# Mutating an antibody Fv against a PDZ domain

The target is the PDZ domain of human FERM and PDZ domain-containing protein 3.

Target sequence: QVTVHRDPIYGFGFVAGSERPVVVRSVRPGGPSENKLLAGDQIVAINEEDVSEAPRERLIELIRSAKEFIVLTVLHTH

Starting Fv, with heavy chain (HC) and light chain (LC) each numbered sequentially: VH: QVQLQESGPGLVKPSQTLSLTCSFSGFSLDDYDTADGWIRQPSGKGLEWLAHIYWNDIKLYNPSLKSRLTISKDTSKNQVSLKITSVTAADTAVYFCARRSVTEPDITSWGQGTLVTVSS VL: DIQMTQSTSSLSASVGDRVTITCRASQSIGDGVNWYQQKPGKAVKLLIYWGSSLASGVPSRFSGSGSGTDYTLTISSLQQEDFATYFCQQYYTIVPTFGQGTKLEIK

Predicted structure:
Amino acid sequence: QVTVHRDPIYGFGFVAGSERPVVVRSVRPGGPSENKLLAGDQIVAINEEDVSEAPRERLIELIRSAKEFIVLTVLHTH
Amino acid sequence: QVQLQESGPGLVKPSQTLSLTCSFSGFSLDDYDTADGWIRQPSGKGLEWLAHIYWNDIKLYNPSLKSRLTISKDTSKNQVSLKITSVTAADTAVYFCARRSVTEPDITSWGQGTLVTVSS
Amino acid sequence: DIQMTQSTSSLSASVGDRVTITCRASQSIGDGVNWYQQKPGKAVKLLIYWGSSLASGVPSRFSGSGSGTDYTLTISSLQQEDFATYFCQQYYTIVPTFGQGTKLEIK
């Protein structure tokens, strides 16, 4: 599990891909996800909701509804 | 759907202050994860970003214009405003307001623009 | 801040042509590029975000590619409605900057 705090300017500082399952496509340098997420990490849960088979739109909805932070469950595939 | 409508004076004399208002419908200015702001385009020229105001009142300005710009929001009217002081002919442009998501920047809405001419 | 340069200010092309519009960043910006379409009197339309992702409702003939400092927008088979001005924009940093625009004109 990884906790990422929202930055007012960078947001959470990562981009989710459109694949299924959804992976972290990129991590913004200098943002709150730097050193917490890596490109290629599979997102399986957001704030304890299983999103491993969810459409990208559901992940966006959960991220937008979070106020100060999100808790991500990721699979690091190395 | 977010709809944005610019309102401006049309004509402003040199040295005066240009005031612009963007009215929003469909969403609140207090929505988390939003940045609302202004971009301008002089005739036949490219786009120039002016300022953003974020949902938590953080304000960012184009460094080259910063001393002349003031962005503000009025949540009760659902409006974002921009003032540009000491205008010259170089400030003649179409002015657009725009909203973007901070987390998911693929959500971007622009107004249709309002022409402001600076002329004596 | 990051300068975005579109070295070509206008292109002439015919319906059916494959068109490529280029944009160069003054430093590496990864996927941090958007592309916009502007037509006179119309709201600016987002086409491509994060370098290569197609925005909702945009025809599949539009595609974006590139990384590092060099980026392209490609229209695979130009349609009559595609004659417009195209801008790149970086949003890698907090101060967004735009390219100068490339006007696509009918030949």
């Amino acid at each position: 599990q990884v906790t990422v705090h929202r930055d007012p300017i960078y947001g959470f500082g990562f981009v989710a891909g459109s694949e299924r399952p959804v992976v972290v496509r990129s991590v913004r340098p200098g943002g709150p996800s730097e050193n917490k997420l890596l490109a290629g990490d599979q997102i399986v849960a957001i704030n304890e909701e299983d999103v491993s088979e969810a459409p990208r739109e559901r992940l966006i909805e959960l991220i937008r509804s979070a106020k100060e932070f999100i808790v991500l469950t990721v699979l690091h595939t190395h | 759907q977010v709809q944005l409508q610019e309102s401006g004076p049309g004509l402003v004399k040199p040295s005066q202050t240009l005031s612009l208002t963007c009215s929003f419908s469909g969403f609140s200015l207090d929505d988390y994860d939003t940045a609302d702001g202004w971009i301008r385009q002089p005739s036949g020229k490219g786009l120039e970003w002016l300022a953003h105001i974020y949902w938590n009142d953080i304000k960012l300005y184009n460094p080259s214009l910063k001393s002349r710009l003031t962005i503000s929001k009025d949540t009760s009217k659902n409006q974002v405003s921009l003032k540009i002081t000491s205008v010259t002919a170089a400030d003649t442009a179409v002015y657009f307001c725009a909203r973007r998501s901070v987390t998911e920047p693929d959500i971007t809405s622009w107004g249709q623009g309002t022409l402001v001419t600076v002329s004596s | 801040d990051i300068q975005m340069t579109q070295s070509t200010s206008s292109l002439s092309a015919s319906v059916g042509d494959r068109v490529t519009i280029t944009c160069r960043a003054s430093q590496s910006i990864g996927d941090g590029v958007n592309w916009y379409q502007q037509k006179p009197g119309k709201a600016v339309k987002l086409l491509i975000y994060w370098g290569s992702s197609l925005a909702s409702g945009v025809p599949s003939r539009f595609s974006g590619s590139g990384s590092g400092t060099d980026y392209t927008l490609t229209i695979s088979s130009l349609q009559q409605e595609d004659f417009a001005t195209y801008f790149c924009q970086q949003y890698y940093t907090i101060v967004p900057t735009f390219g100068q625009g490339t006007k696509l004109e009918i030949k």

Every structure and binding outcome here comes from computation rather than measurement.

## Mutant 1: HC D33->Y and LC I94->Y

For this binder, HC D33->Y with LC I94->Y is predicted to be roughly binding-neutral. HC Y33, in CDR-H1, rests against target R6 and P8, while LC Y94, in CDR-L3, meets target I9 and Y10. The starting design cannot be placed reliably on the target, so there are no old contacts to compare. Neither mutation is kept.

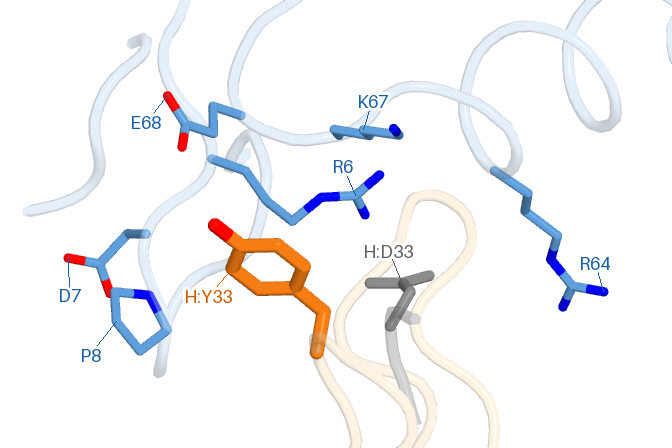
HC D33->Y near target R6, P8 and R64, with the old side chain gray, the new one orange and target residues blue. The close-ups each come from a single predicted structure, whose polar contacts are dashed; the text goes by what most predictions agree on, which may be fewer bonds.

## Mutant 2: LC D31->L and LC Y92->D

Relative to the starting design, LC D31->L and LC Y92->D make the Fv a poorer predicted binder. CDR-L1 loses a negative charge, and CDR-L3 gains one in place of an aromatic ring. Neither design has a dependable bound model, so contacts cannot explain the decline. Both mutations are dropped.

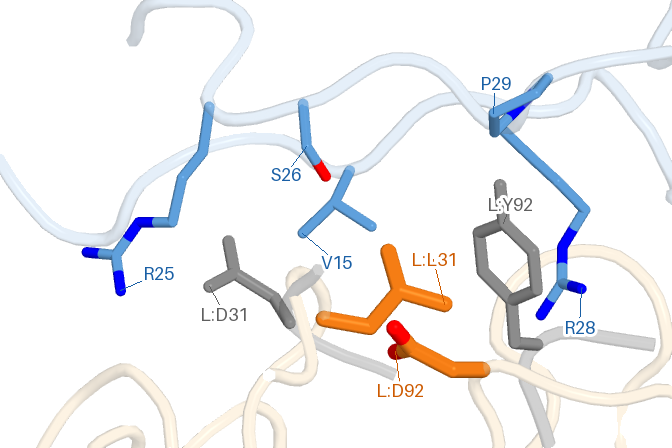
LC D31->L and LC Y92->D with target V15, R25, S26, R28 and P29.

## Mutant 3: HC I58->F and HC S101->P

HC I58->F with HC S101->P likely disfavors complex formation, according to the prediction. Phenylalanine adds bulk to CDR-H2 and proline restricts the CDR-H3 backbone. Either could be responsible, and the placement remains too uncertain to say more. The starting design stands.

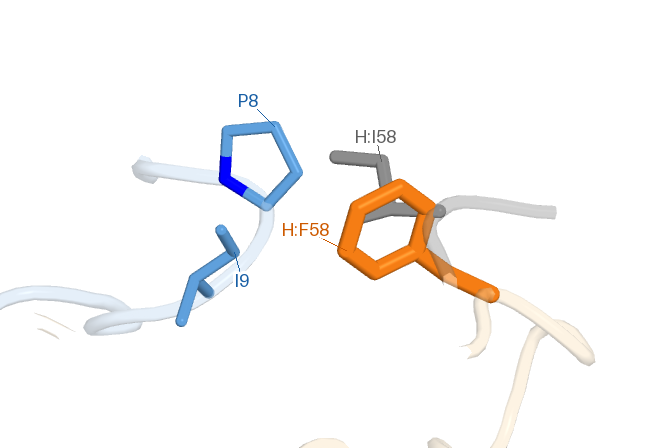
HC I58->F beside target P8 and I9.

## Mutant 4: HC T103->V and LC Y92->N

The binder is altered by HC T103->V and LC Y92->N, and its modelled grip on the target loosens. Valine replaces a hydroxyl with a methyl group in CDR-H3, while asparagine removes a ring from CDR-L3. There are again no trustworthy contacts to read, and the pair is discarded.

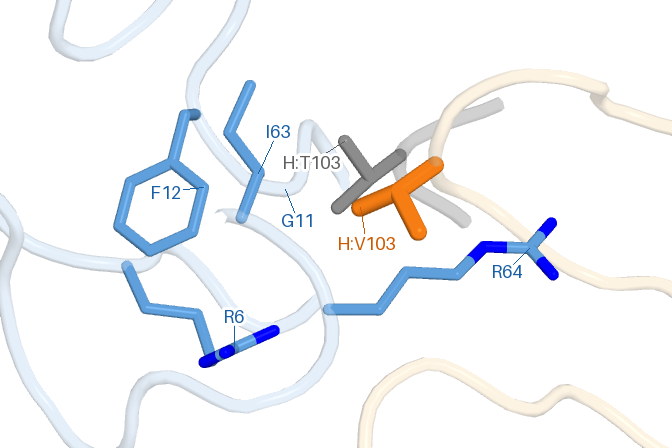
HC T103->V among target R6, F12, I63 and R64.

## Mutant 5: LC Y92->N

In the computational screen, LC Y92->N alone is predicted to weaken binding, and it is not kept. Every mutant so far that puts a smaller, polar residue here has fared worse. This suggests that the tyrosine's broad surface is useful, although no reliable structure yet shows how.

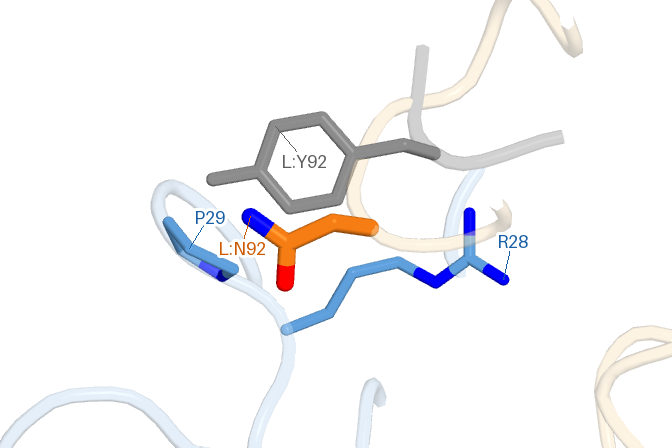
LC Y92->N near target R28 and P29.

## Mutant 6: LC Y91->E

For this binder, LC Y91->E is computed to be about binding-neutral. The CDR-L3 glutamate forms a salt bridge with target loop residue R28. Pairing charges also costs them some of their surrounding water, which may be why no clear benefit appears. The starting design remains the best design so far.

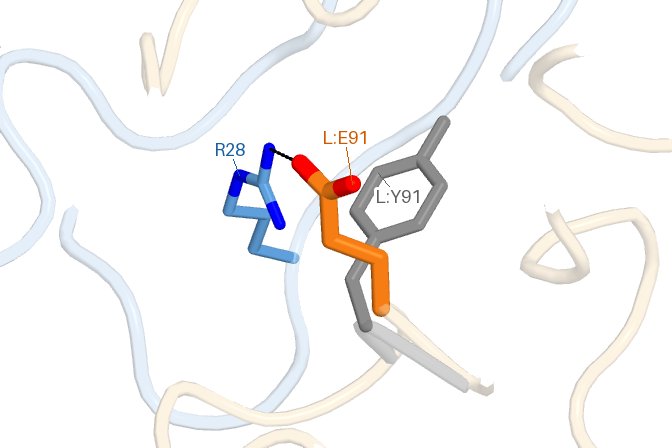
LC Y91->E beside target R28, with the old binder laid onto the new pose.

## Mutant 7: HC D33->N and HC P105->Q

Relative to the best design so far, HC D33->N and HC P105->Q make the Fv a better predicted binder. It now has a defined position on the target. HC N33 lies against target R6 and hydrogen-bonds to it, while HC Q105, in CDR-H3, hydrogen-bonds to the backbone of target I9.

Both new side chains are amides, which can donate as well as accept hydrogen bonds along this target loop. This mutant cannot divide the credit between them, and both are carried forward.

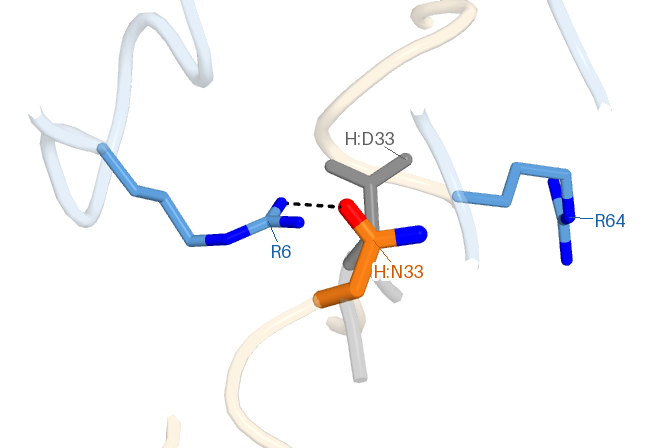
HC D33->N with target R6 and R64.

## Mutant 8: HC T103->I

HC T103->I likely favors complex formation, and the predicted gain is large. Threonine hydrogen-bonds to target R6 and touches target I63. Isoleucine gives up that bond but reaches both target F12 and I63, and HC N33 gains a hydrogen bond to the backbone of target R64.

Target F12, in a loop, and target I63, in a helix, offer a hydrophobic patch that the larger nonpolar side chain probably covers more fully. The mutation is kept.

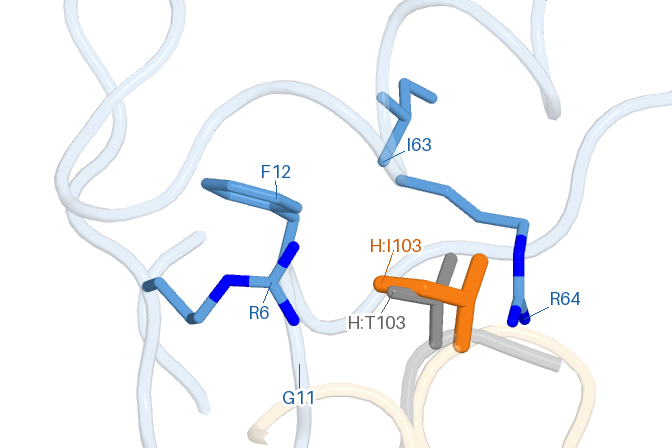
HC T103->I among target R6, F12, I63 and R64.

## Mutant 9: HC I58->F

The binder is altered by HC I58->F, this time alone, and its predicted grip loosens. Isoleucine sits against target P8 and I9, whereas phenylalanine retains only target I9. The flat ring seems to fit this loop less well than the branched chain, although both are hydrophobic. HC I58 stays.

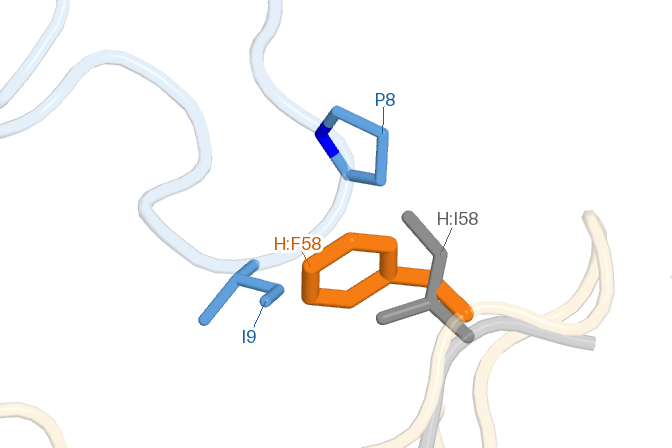
HC I58->F against target P8 and I9.

## Mutant 10: LC Y91->S and LC I94->A

In the screen, LC Y91->S with LC I94->A is predicted to weaken binding. LC S91 keeps the backbone hydrogen bond to target R28 but loses the tyrosine's contact with target V15. LC A94 still meets target Y10 but no longer reaches target I9.

New contacts elsewhere, HC I103 with target R64 and LC Y92 with target P29, apparently do not repay the lost hydrophobic packing. Neither mutation is kept.

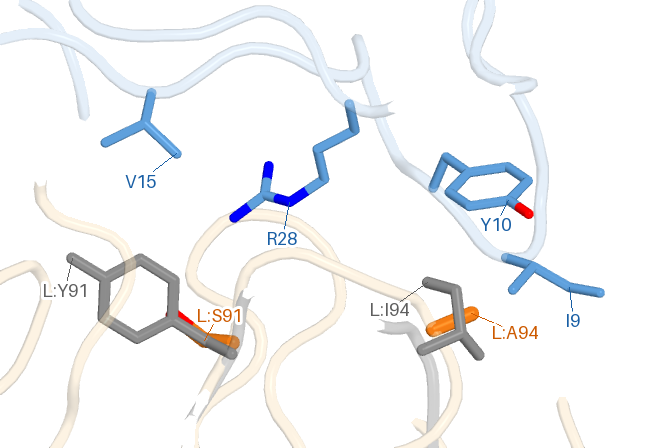
LC I94->A and LC Y91->S with target I9, Y10, V15 and R28.

## Mutant 11: HC N33->D

For this binder, the reversion HC N33->D is predicted to hinder binding severely. Asparagine hydrogen-bonds to target R6 and to the backbone of target R64, and also leans on that second arginine. Aspartate packs against target R6 and forms a salt bridge with it, but loses target R64. Nearby, CDR-H2 contacts with target P8 rearrange, and HC S101 loses its hydrogen bond to target R64.

A plausible reason is that a backbone carbonyl needs a hydrogen-bond donor, which asparagine supplies and charged aspartate cannot. HC N33 is retained.

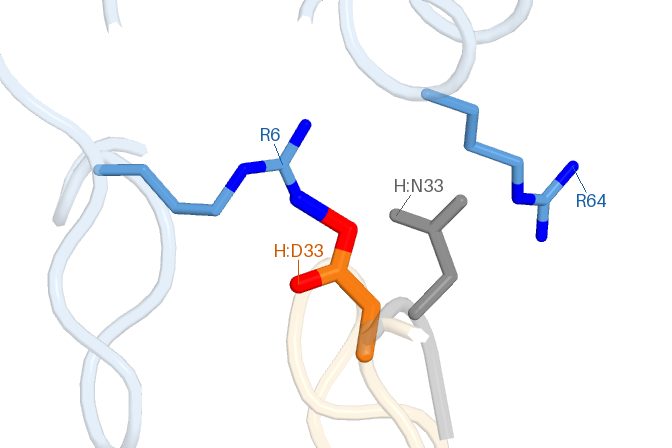
HC N33->D with target R6 and R64.

## Mutant 12: HC Y32->P and HC Y54->F

Relative to the best design so far, HC Y32->P and HC Y54->F give a poorer predicted binder. In CDR-H1, HC Y32 lies against target R6 and K67, while proline only grazes target R6. In CDR-H2, HC F54 preserves the tyrosine's packing with target P8 and I9. The visible loss is at the proline, but the missing hydroxyl at HC 54 could also matter. Both mutations are dropped.

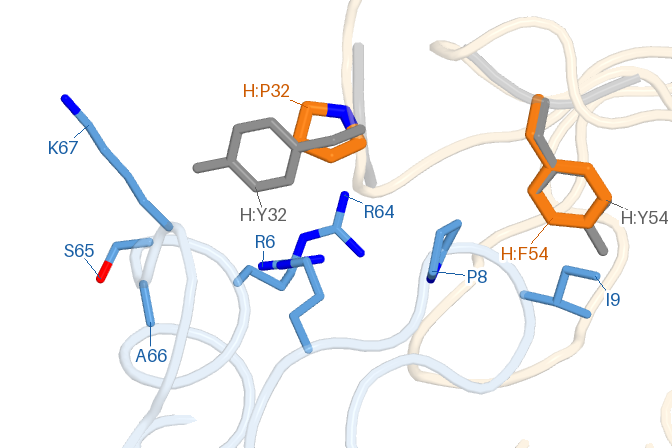
HC Y32->P and HC Y54->F with target R6, P8, I9 and K67.

## Mutant 13: HC Y32->P and LC Y91->S

HC Y32->P with LC Y91->S is expected to leave complex formation largely unaffected. Proline again loses target K67 and most contact with target R6, and serine loses target V15. Other contacts shift in both directions: HC Q105 picks up target R28 and the LC G30 backbone bonds to target S26, while HC N56 leaves target P8.

Such rearrangement may offset the losses, so removing these tyrosines is not always costly. With no clear gain, neither mutation is adopted.

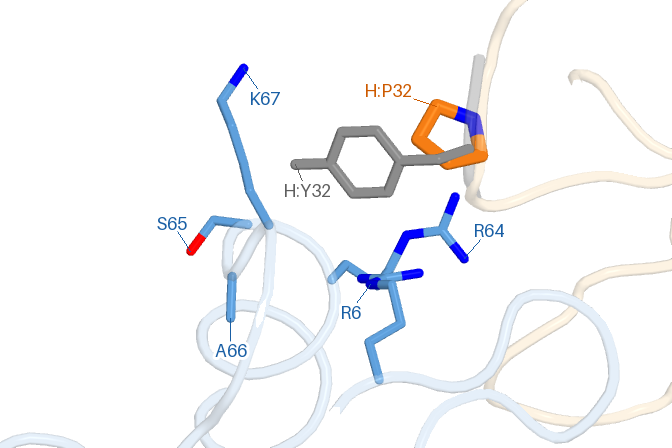
HC Y32->P near target R6, R64, S65 and K67.

## Mutant 14: LC G30->P and LC S52->D

The binder is altered by LC G30->P and LC S52->D, and its predicted grip tightens. In CDR-L2, LC S52 hydrogen-bonds to target R56, whereas aspartate forms salt bridges with target R25 and R56 and a hydrogen bond to target S18. In CDR-L1, proline settles against target S26, where glycine has no steady partner. LC W50 also gains a backbone hydrogen bond with target R25, though some LC packing on target V15 and R25 disappears.

A carboxylate suits a site flanked by arginines, and proline may steady its loop. Their effects are not separated, and both are carried forward.

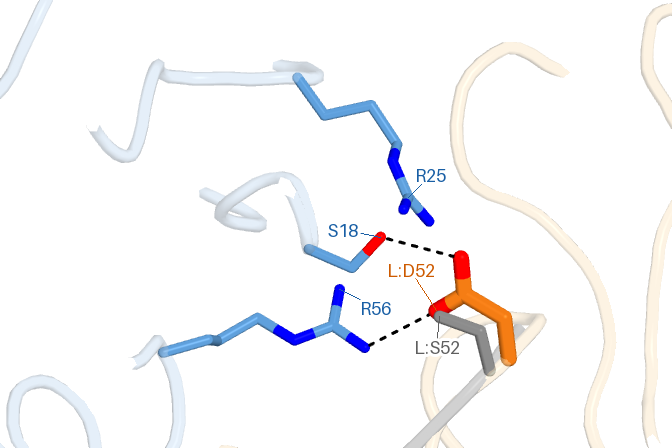
LC S52->D with target S18, R25 and R56.

## Mutant 15: HC Y32->P and LC S53->F

In the screen, HC Y32->P with LC S53->F is predicted to weaken binding. Proline only brushes target R6, giving up the tyrosine's packing and its hydrogen bonds to the backbone of target R64 and S65. In CDR-L2, phenylalanine spreads over target A16, G17, S18, R56 and I60 but cannot make serine's hydrogen bonds to target R56 and E57. The wider contact apparently fails to cover the combined losses, and the pair is rejected.

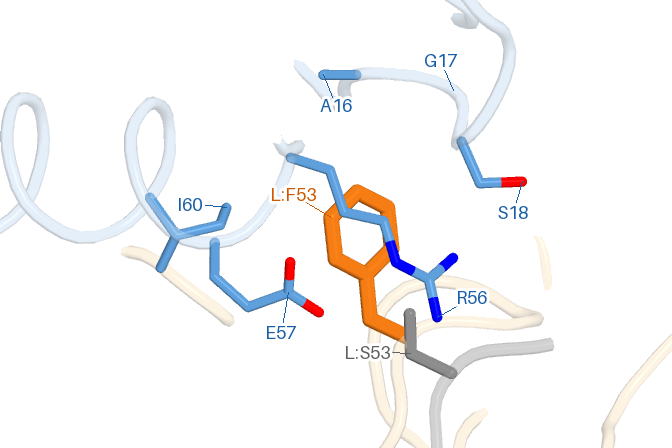
LC S53->F among target A16, G17, S18, R56, E57 and I60.

## Mutant 16: LC P30->N

For this binder, LC P30->N is predicted to hinder binding. Proline rests on target strand residue S26, while asparagine makes only faint contact with target R25 and S26. This single change supports a role for the proline itself, perhaps through packing, loop rigidity or both. LC P30 stays.

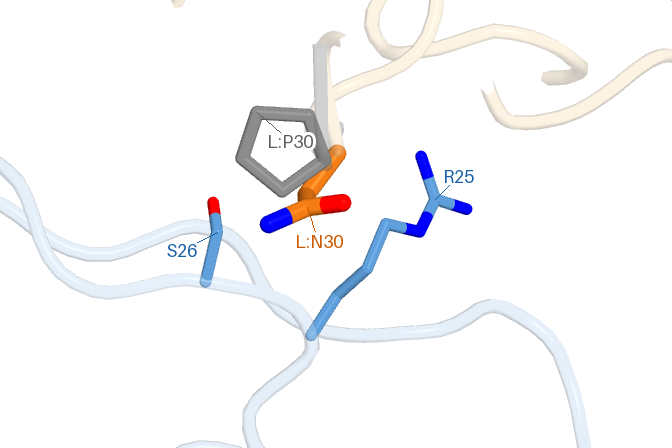
LC P30->N beside target R25 and S26.

## Mutant 17: HC I58->V and LC S53->F

Relative to the best design so far, HC I58->V and LC S53->F make the Fv a poorer modelled binder. Valine keeps target I9 but loses target P8, as phenylalanine does at the same position. LC F53 again trades hydrogen bonds to target R56 and E57 for packing, here with target G17, R56 and I60. Either change could explain the result, and neither is kept.

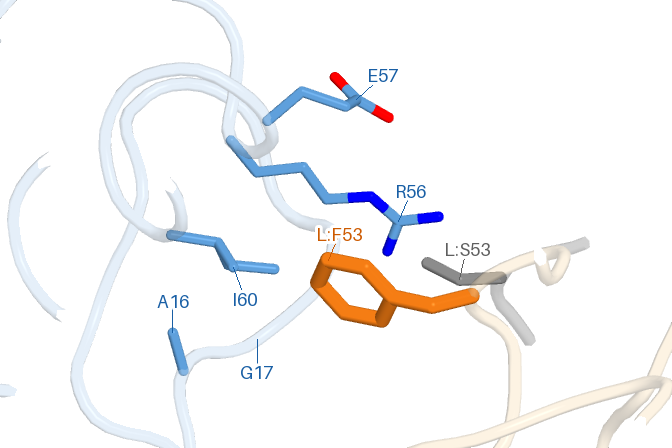
LC S53->F near target G17, R56, E57 and I60.

## Mutant 18: HC S101->D and LC I94->A

HC S101->D with LC I94->A is expected to disfavor complex formation. HC S101 hardly reaches target R64, whereas aspartate forms a salt bridge with it, although HC I103 loses its contact with that arginine. LC I94 touches target I9, Y10 and R28, of which alanine keeps only Y10. Lost packing may outweigh the new charge pair, but neither mutation is tested alone. Both are dropped.

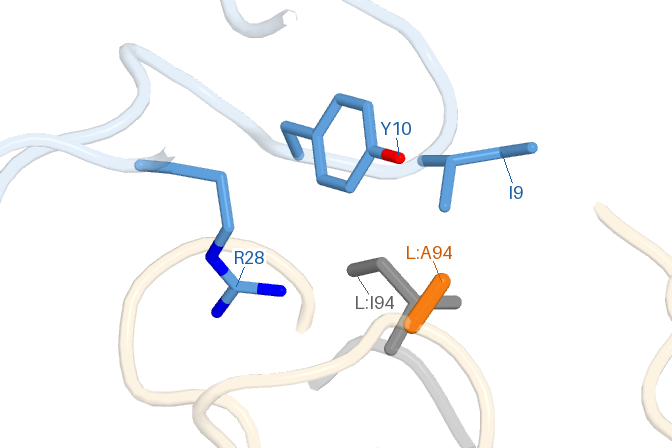
LC I94->A with target I9, Y10 and R28.

## The final design

The best design overall is mutant 14, which carries HC D33->N, HC T103->I, HC P105->Q, LC G30->P and LC S52->D. It is predicted to bind far better than the starting design, with a confidently modelled interface.

Final sequence: VH: QVQLQESGPGLVKPSQTLSLTCSFSGFSLDDYNTADGWIRQPSGKGLEWLAHIYWNDIKLYNPSLKSRLTISKDTSKNQVSLKITSVTAADTAVYFCARRSVIEQDITSWGQGTLVTVSS VL: DIQMTQSTSSLSASVGDRVTITCRASQSIPDGVNWYQQKPGKAVKLLIYWGDSLASGVPSRFSGSGSGTDYTLTISSLQQEDFATYFCQQYYTIVPTFGQGTKLEIK

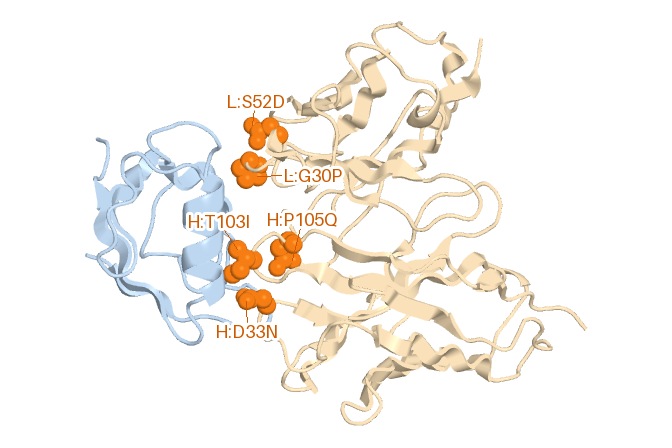
The whole final complex, with the target pale blue, the binder pale orange and side chains that differ from the start as orange spheres.

## What this target wants from a binder

On the heavy chain, the predictions most clearly favor isoleucine at HC 103, covering target F12 and I63, and asparagine at HC 33, linking target R6 to the backbone of target R64. They also favor isoleucine at HC 58, against target P8 and I9. HC Q105 bonds to that loop's backbone, though its own contribution is not isolated.

On the light chain, they favor proline at LC 30, against target S26, together with aspartate at LC 52, between target R25 and R56. They also favor tyrosine at LC 92, beside target P29. Paired mutations give less direct support to a small hydrogen-bonding residue at LC 53 and a sizeable hydrophobic one at LC 94. LC W50, on target V15, A16 and I60, and HC E104, paired with target R64, also carry the modelled interface but are never varied.

The predictions argue against aspartate at HC 33, phenylalanine at HC 58, asparagine at LC 30 and small polar residues at LC 92. The target's many arginines do not make every acidic mutation useful: the mutants that gain a salt bridge while giving up a hydrogen bond to the target backbone or close packing on target I9 are predicted to bind less well.